Mutating an Antibody Fv Against a Burkholderiales Thioredoxin Domain

Our target was a thioredoxin domain-containing protein from Burkholderiales, with this sequence: MSASEPLLIACLCAAWCGTCREYEPLFDSLRVEHPDAQFAWVDIEDNDEVLGPIDVENFPTLLIARGDTPLFFGTVLPHVQTLARLVQSAAEGNLPGVREMGLEGMPARIRALRSHDV

We started from this antibody Fv, with the heavy and light chains each numbered sequentially: VH: EVQLVESGGGLVKPGGSLKLSCAASGFSLRYGGQSWVRQSPEKRLEWVAEVYGPRGTVYYPDTLTGRFTISRDNAKNTLYLEMTSLRSEDTAMYYCASMTKALDYWGQGTLVTVSA VL: DIVMTQSPSSLAVSVGEKVTMSCRSSQSILSIFLGKSYLAWFQQKPGQSPKMLIYWASNRASGVPDRFTGSGSGTDFTLTISSVQAEDLAVYYCKQWYLRHTFGGGTKLEIK

The predicted pose of the binder on its target:
């Protein structure tokens, strides 16, 4: 596994959505446990430019990428066990391929968000 | 012009059921979040249900789970609240509200009275 | 449940006076990732529906006069009306929207 390609774990959410708010502390607990990965919380109502051609219909939606290569994109249940398993599988290179078209550039656009807006 | 108009309130006996409607005009409910909020005769405000996003993700308080169901018909641009097993403490003015980051729309409310 | 406590329960002031009312949450309602508190203030005039004045503790909603100012973070929040007008007669509610939604009991503002 290349040390030059960090793992990005991004949660696409909306502040006005109750299930997103319940997911916040779960996402943070996993961030603390994985200091070598970049965790991003993206409010898509404020940062819709990161979506490109993608339309997010469910919240929360998770993107996992290594470097600029998407490894996972989909809706997740707000369970810490599910998120932890996904992050571990991504770290081990054990995630299936991503089928969603139009994900090109999304990891880079998320990484380019500055300061506290993610 | 943005409007939310509630209907379907009325007098119902304990144990009964009622379905409230909230018709929206001037904006689409599909991409936003909506709630039902009730106000008791003592003027206490209580949130009772929420729906958010295009596929309609729902969210409820623990105390009302199982008796009240929020739903939304995006084609009719209408929000619903189905209430079952009604009790006298459910007597209130029921408001629908649509809130976004900087905007706040409330209807005028529909009165539900639960009385023997 | 997050309990929201407002004080005072009522107050009366003359037009032009400054009013301050408080709202306290039973636990922090600060967003972990956004650094903003999930706190809104609502005004309900007699015979009317509630109307949001403030969200994110300090952001004025559209069309709200700048005499209304929200402040505070975490657990302690304040609504200030810098120069009360006759039309400000209302009950003022705070609401947290971090976990579920809960309203405070309200502060009734009367004009002498």
């Amino acid at each position: 596994m290349s040390a030059s390609e960090p793992l990005l774990i991004a949660c696409l959410c909306a502040a006005w959505c109750g299930t997103c708010r319940e997911y916040e502390p779960l996402f943070d607990s996993l961030r603390v446990e994985h200091p070598d990965a970049q965790f991003a919380w993206v409010d898509i109502e404020d940062n819709d430019e990161v979506l490109g051609p993608i339309d997010v219909e469910n919240f929360p939606t998770l993107l996992i990428a290594r470097g600029d290569t998407p490894l996972f994109f989909g809706t997740v249940l707000p369970h810490v066990q599910t998120l932890a398993r996904l992050v571990q599988s991504a770290a081990e290179g054990n995630l299936p391929g991503v089928r969603e078209m139009g994900l090109e550039g999304m990891p880079a656009r998320i990484r380019a968000l500055r300061s506290h807006d993610v | 012009e943005v409007q939310l108009v509630e209907s379907g309130g009325g007098l119902v006996k304990p144990g009964g059921s009622l379905k409230l409607s909230c018709a929206a005009s001037g904006f689409s409910l599909r991409y936003g979040g909506q709630s039902w909020v009730r106000q008791s005769p003592e003027k206490r405000l209580e949130w009772v249900a929420e729906v958010y996003g295009p596929r309609g993700t729902v969210y409820y308080p623990d105390t009302l789970t199982g008796r009240f169901t929020i739903s939304r018909d995006n084609a009719k641009n209408t929000l619903y609240l189905e209430m079952t097993s009604l009790r006298s403490e459910d007597t209130a003015m029921y408001y629908c509200a649509s809130m976004t980051k900087a905007l706040d729309y409330w209807g005028q409310g529909t009165l539900v009275t639960v009385s023997a | 449940d997050i309990v929201m406590t407002q004080s005072p329960s009522s107050l009366a002031v003359s037009v032009g006076e400054k009013v301050t009312m408080s709202c306290r949450s039973s636990q922090s309602i600060l967003s972990i990732f956004l650094g903003k508190s999930y706190l809104a203030w609502f005004q309900q005039k007699p015979g009317q529906s509630p109307k949001m004045l403030i969200y994110w503790a300090s952001n004025r909603a559209s069309g709200v006069p700048d005499r209304f100012t929200g402040s505070g973070s975490g657990t302690d929040f304040t609504l200030t009306i810098s120069s009360v007008q006759a039309e400000d007669l209302a009950v003022y509610y705070c609401k947290q929207w971090y976990l579920r939604h809960t309203f405070g009991g309200g502060t009734k503002l009367e004009i002498k």

Every structure and binding effect described here was computed, and none was measured.

We began in CDR-L1, where introducing light Phe33Ile decreased the predicted affinity. The phenylalanine had rested against the target's Glu24, Phe27, Asp28 and Trp41, with a backbone hydrogen bond to Glu24. Isoleucine reached the same residues but lost that bond, and heavy Tyr52 shifted toward the target's Thr19. A flat ring probably suited this partly aromatic patch better than a smaller, branched side chain. We kept the starting design as the template, the best design so far, on which the next candidate was built.

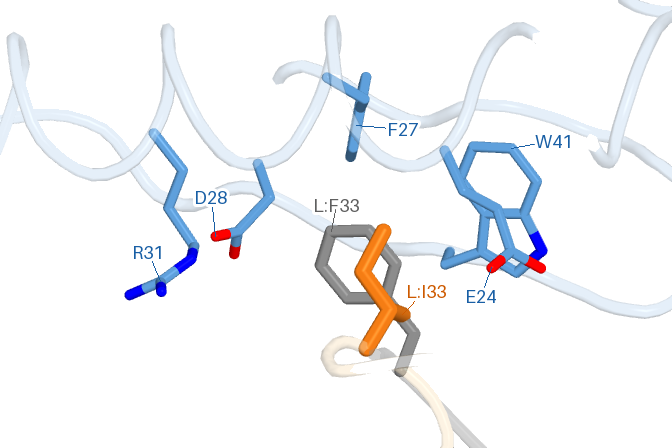
Light Phe33Ile is shown near the target's Glu24, Phe27, Asp28 and Trp41, with the old side chain gray, the new one orange and target residues blue. These views use one predicted model apiece and draw its polar contacts as dashes; a bond that most other predictions lack is treated as absent in the text.

Heavy Gly33Ala, in CDR-H1, likely made the Fv a tighter binder than the template. Glycine had made no lasting contact, whereas the new methyl group grazed the target's Trp16, and heavy Lys101 came away from that tryptophan. So light a touch hardly explained the gain, though alanine may also have steadied the loop, since it allows fewer backbone conformations than glycine. This candidate became the template.

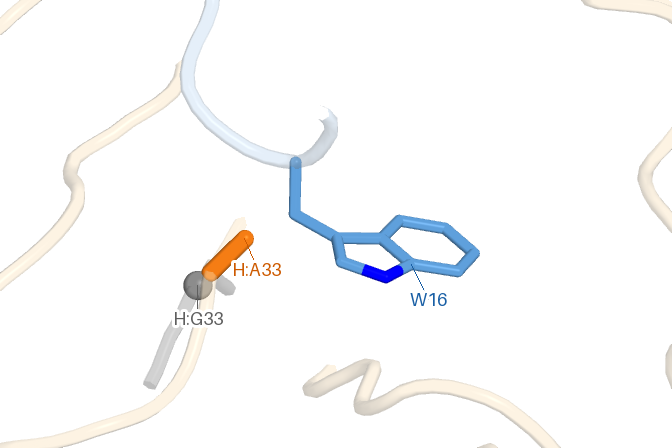
Heavy Gly33Ala is shown with the target's Trp16.

When we introduced heavy Arg55Gly and heavy Thr100Arg together, we saw tighter predicted binding. Arg55, in CDR-H2, had lain against the target's Glu57 and Asn58 and formed a salt bridge with Glu57, and glycine gave all of that up. In CDR-H3, Thr100 had brushed the target's Trp16, and arginine brushed both Trp16 and Glu45. Next door, heavy Lys101 traded its salt bridge with the target's Asp46 for a backbone hydrogen bond to Glu45. Moving a positive charge toward that acidic loop may have helped, but we could not credit either mutation alone. Both went into the template.

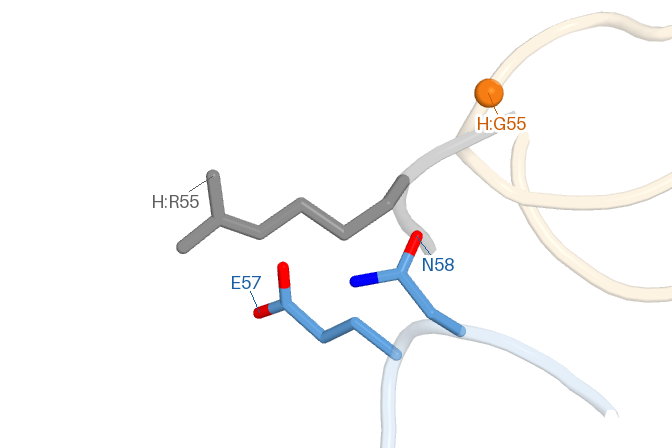
Heavy Arg55Gly is shown with the target's Glu57 and Asn58.

Introducing heavy Gly32Ile with heavy Pro54Gly sharply decreased the predicted affinity. Gly32, in CDR-H1, had just reached the target's Trp16, and Pro54, in CDR-H2, had leaned on its Glu57. The Fv now sat in a different pose, where Ile32 had no stable partner and Gly54 only skimmed the target's Asp48. Isoleucine may have crowded one loop, or consecutive glycines may have slackened the other. We dropped both mutations.

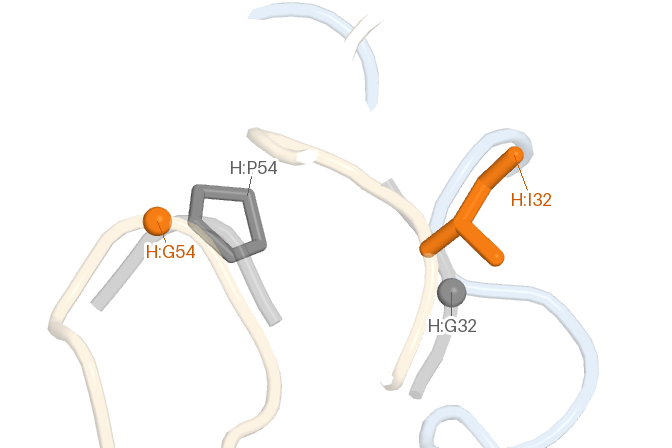
Heavy Pro54Gly and Gly32Ile are shown with the old binder laid onto the new pose, and no target residue is close enough to be drawn.

Heavy Arg30Tyr combined with light Trp97Lys likely made a looser binder. Arg30, in CDR-H1, had formed a salt bridge with the target's Glu57, while tyrosine found no steady partner. Trp97, in CDR-L3, had covered the target's Ala15 and made a backbone hydrogen bond to its Arg21. The pose changed again, and Lys97 paired with the target's Asp43 and Asp46. Those new salt bridges apparently did not repay what the pair had cost, and the template stayed as it was.

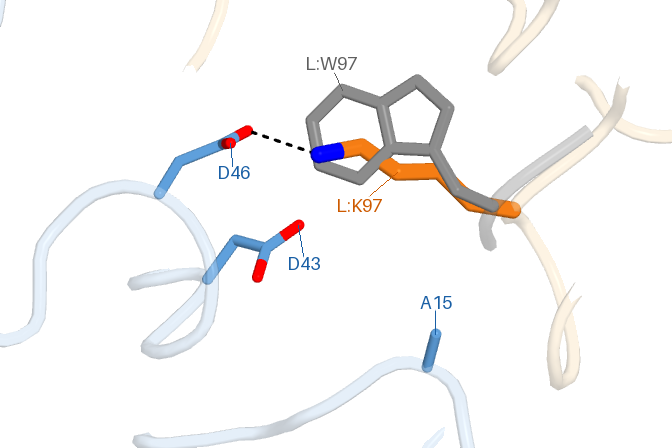
Light Trp97Lys is shown with the target's Ala15, Asp43 and Asp46, and the old binder is laid onto the new pose.

With light Phe33Arg, the models showed looser binding. Arginine formed a salt bridge with the target's Glu24, still met Trp41 and reached Asp117. But it lost the phenylalanine's contacts with Phe27 and Asp28 and the backbone bond to Glu24, while light Ile32 slipped off the target's Glu24 and Pro25. As with isoleucine, the ring's fit seemed to be what was missing, even with acidic residues on hand to welcome a positive charge. We kept phenylalanine.

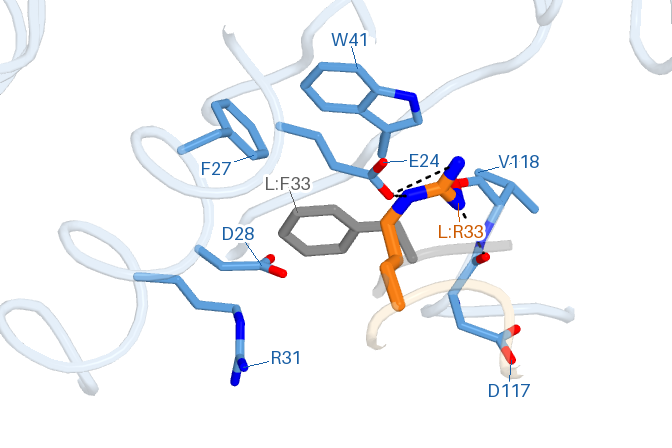
Light Phe33Arg is shown with target residues including Glu24, Phe27, Asp28, Trp41 and Asp117.

Introducing light Trp56Tyr into CDR-L2 lowered the computed affinity. Tryptophan had sat against the target's Ala15, which the smaller tyrosine scarcely reached, and light Trp97 lost its hold on Ala15 too. Heavy Lys101 left the target's Glu45 and gained salt bridges with Asp43 and Asp46. Covering that small nonpolar alanine appeared to matter more than the added charge pairs, and tryptophan stayed.

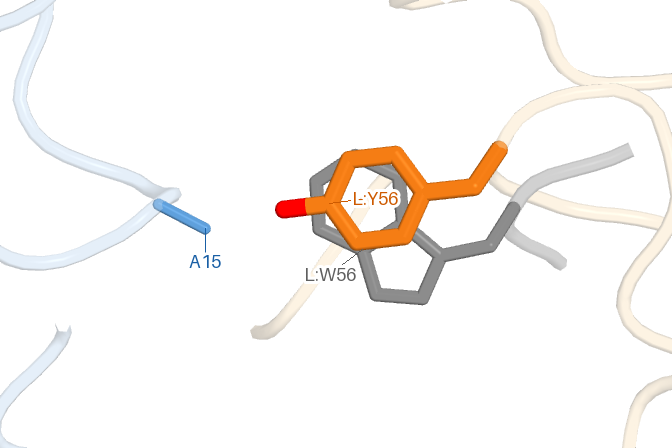
Light Trp56Tyr is shown with the target's Ala15.

Heavy Tyr52Arg, in CDR-H2, likely made the Fv a looser binder than the template. Tyrosine had lain along the target's Trp16, Cys17 and Gly18, and hydrogen-bonded to both the backbone and side chain of Thr19. Arginine retained only the contact with Trp16. This uncharged stretch probably favored a rigid ring with a well-placed hydroxyl over a flexible cation, and we discarded the candidate.

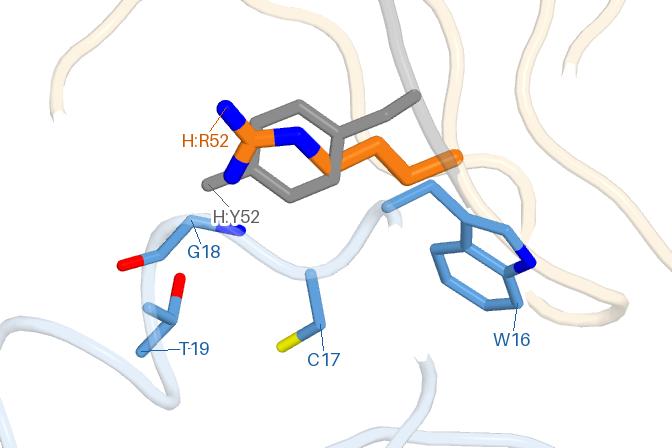
Heavy Tyr52Arg is shown with the target's Trp16, Cys17, Gly18 and Thr19.

When we put in heavy Tyr52Lys, we saw much looser predicted binding. The complex could not be modelled reliably, so we had no new contacts to compare with the tyrosine's hold on the target from Trp16 to Thr19. The result fitted the idea that a long, charged side chain was a poor substitute here, and the template kept its tyrosine.

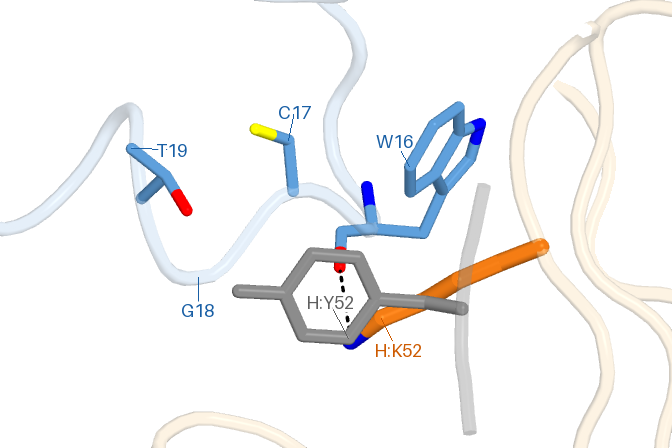
Heavy Tyr52Lys is shown with the target's Trp16, Cys17, Gly18 and Thr19.

Introducing light Ile32Val into CDR-L1 left the predicted affinity about unchanged. Isoleucine had touched the target's Glu24, Pro25 and Asp28, while the shorter valine touched only Asp28. Light residues 32 and 33 also both lost their backbone hydrogen bonds to Glu24. The contacts did not explain why this cost so little, but it suggested that those bonds were not decisive by themselves. With no gain, we kept isoleucine.

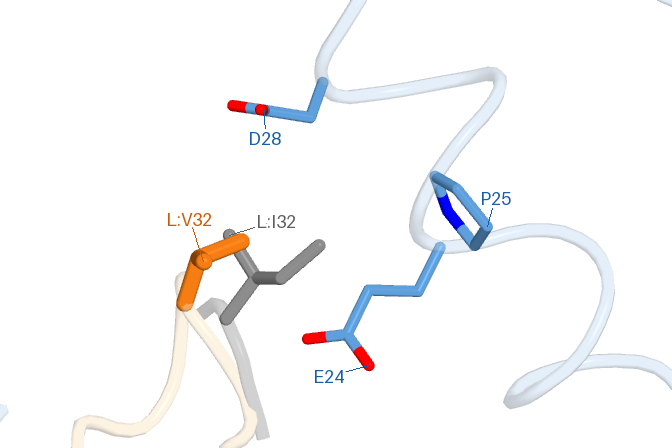
Light Ile32Val is shown with the target's Glu24, Pro25 and Asp28.

Light Leu99Phe, in CDR-L3, likely made the binder neither tighter nor looser. Both side chains only skimmed the target's Glu22, although light Tyr98 lost some contact with the target's Arg21. At the edge of the interface, a larger hydrophobic group presumably had little to bury. Leucine remained in the template.

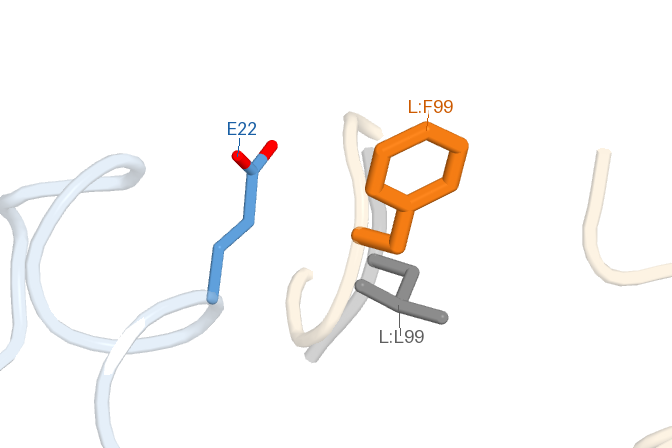
Light Leu99Phe is shown with the target's Glu22.

When we introduced light Phe33Ile together with light Trp97Glu, the prediction was far looser binding. No trustworthy pose emerged. The pair removed one ring from the target's Phe27 and Trp41 and another from its Ala15. Phe33Ile alone had already hurt an earlier template, and glutamate may have added repulsion from the target's Asp43 and Asp46, but we never tested it separately. Neither mutation was kept.

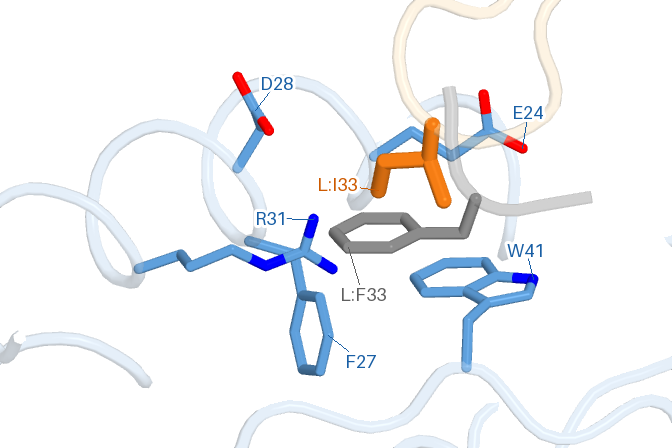
Light Phe33Ile is shown with the target's Glu24, Phe27, Asp28, Arg31 and Trp41.

Introducing heavy Tyr52Phe with heavy Met99Arg decreased the modelled affinity. Phenylalanine still lay along the target from Trp16 to Thr19, but without a hydroxyl it lost the hydrogen bonds to Thr19. Met99, in CDR-H3, had pressed against the target's Trp16, which arginine hardly met. Either the missing polar anchor or the thinner nonpolar cover could have been responsible, and we left the template alone.

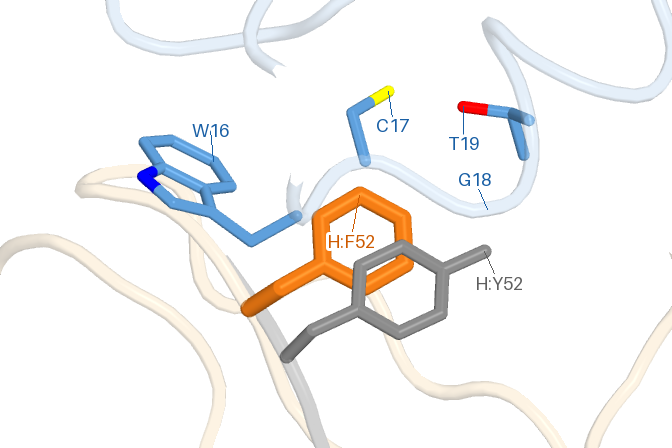
Heavy Tyr52Phe is shown with the target's Trp16, Cys17, Gly18 and Thr19.

Heavy Pro54Ala likely made the Fv a tighter binder than the template. Alanine rested against the target's Glu57 as proline had, and heavy Tyr31 gained a hydrogen bond to the target's Glu45. Removing the proline ring may have let the loops settle, while the methyl group preserved a contact absent from the earlier candidate with glycine here. We carried this mutation forward.

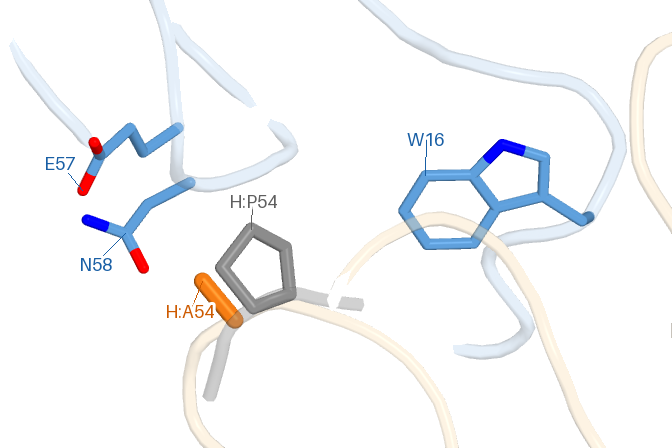
Heavy Pro54Ala is shown with the target's Trp16, Glu57 and Asn58.

That candidate was the best overall, with a confidently modelled interface and far better predicted binding than the starting Fv. It carried heavy Gly33Ala, Pro54Ala, Arg55Gly and Thr100Arg, with the light chain untouched.

Its sequence was: VH: EVQLVESGGGLVKPGGSLKLSCAASGFSLRYGAQSWVRQSPEKRLEWVAEVYGAGGTVYYPDTLTGRFTISRDNAKNTLYLEMTSLRSEDTAMYYCASMRKALDYWGQGTLVTVSA VL: DIVMTQSPSSLAVSVGEKVTMSCRSSQSILSIFLGKSYLAWFQQKPGQSPKMLIYWASNRASGVPDRFTGSGSGTDFTLTISSVQAEDLAVYYCKQWYLRHTFGGGTKLEIK

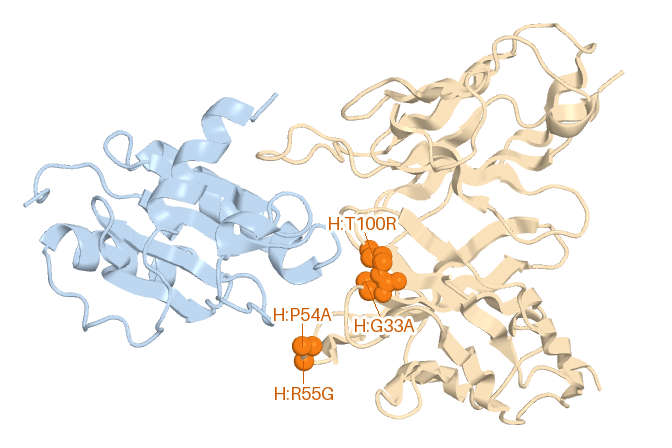
The whole final complex is shown with the target pale blue, the binder pale orange and the side chains that differ from the start as orange spheres.

So what did this target want? The predictions favored aromatic anchors: heavy Tyr52 along the target's Trp16 to Thr19, light Phe33 against its Phe27 and Trp41, and light Trp56 over its Ala15. Light Trp97 also covered Ala15, though it was only ever changed in pairs. In the best model, heavy Tyr31, Ala33 and Met99 surrounded the target's Trp16, and heavy Arg30 paired with its Glu57. Alanine was favored at heavy 33 and 54, as was the combination of heavy Gly55 and Arg100, while light 32 and 99 each tolerated a hydrophobic swap. The predictions argued against shrinking the aromatic anchors or trading them for charges, even when new salt bridges appeared.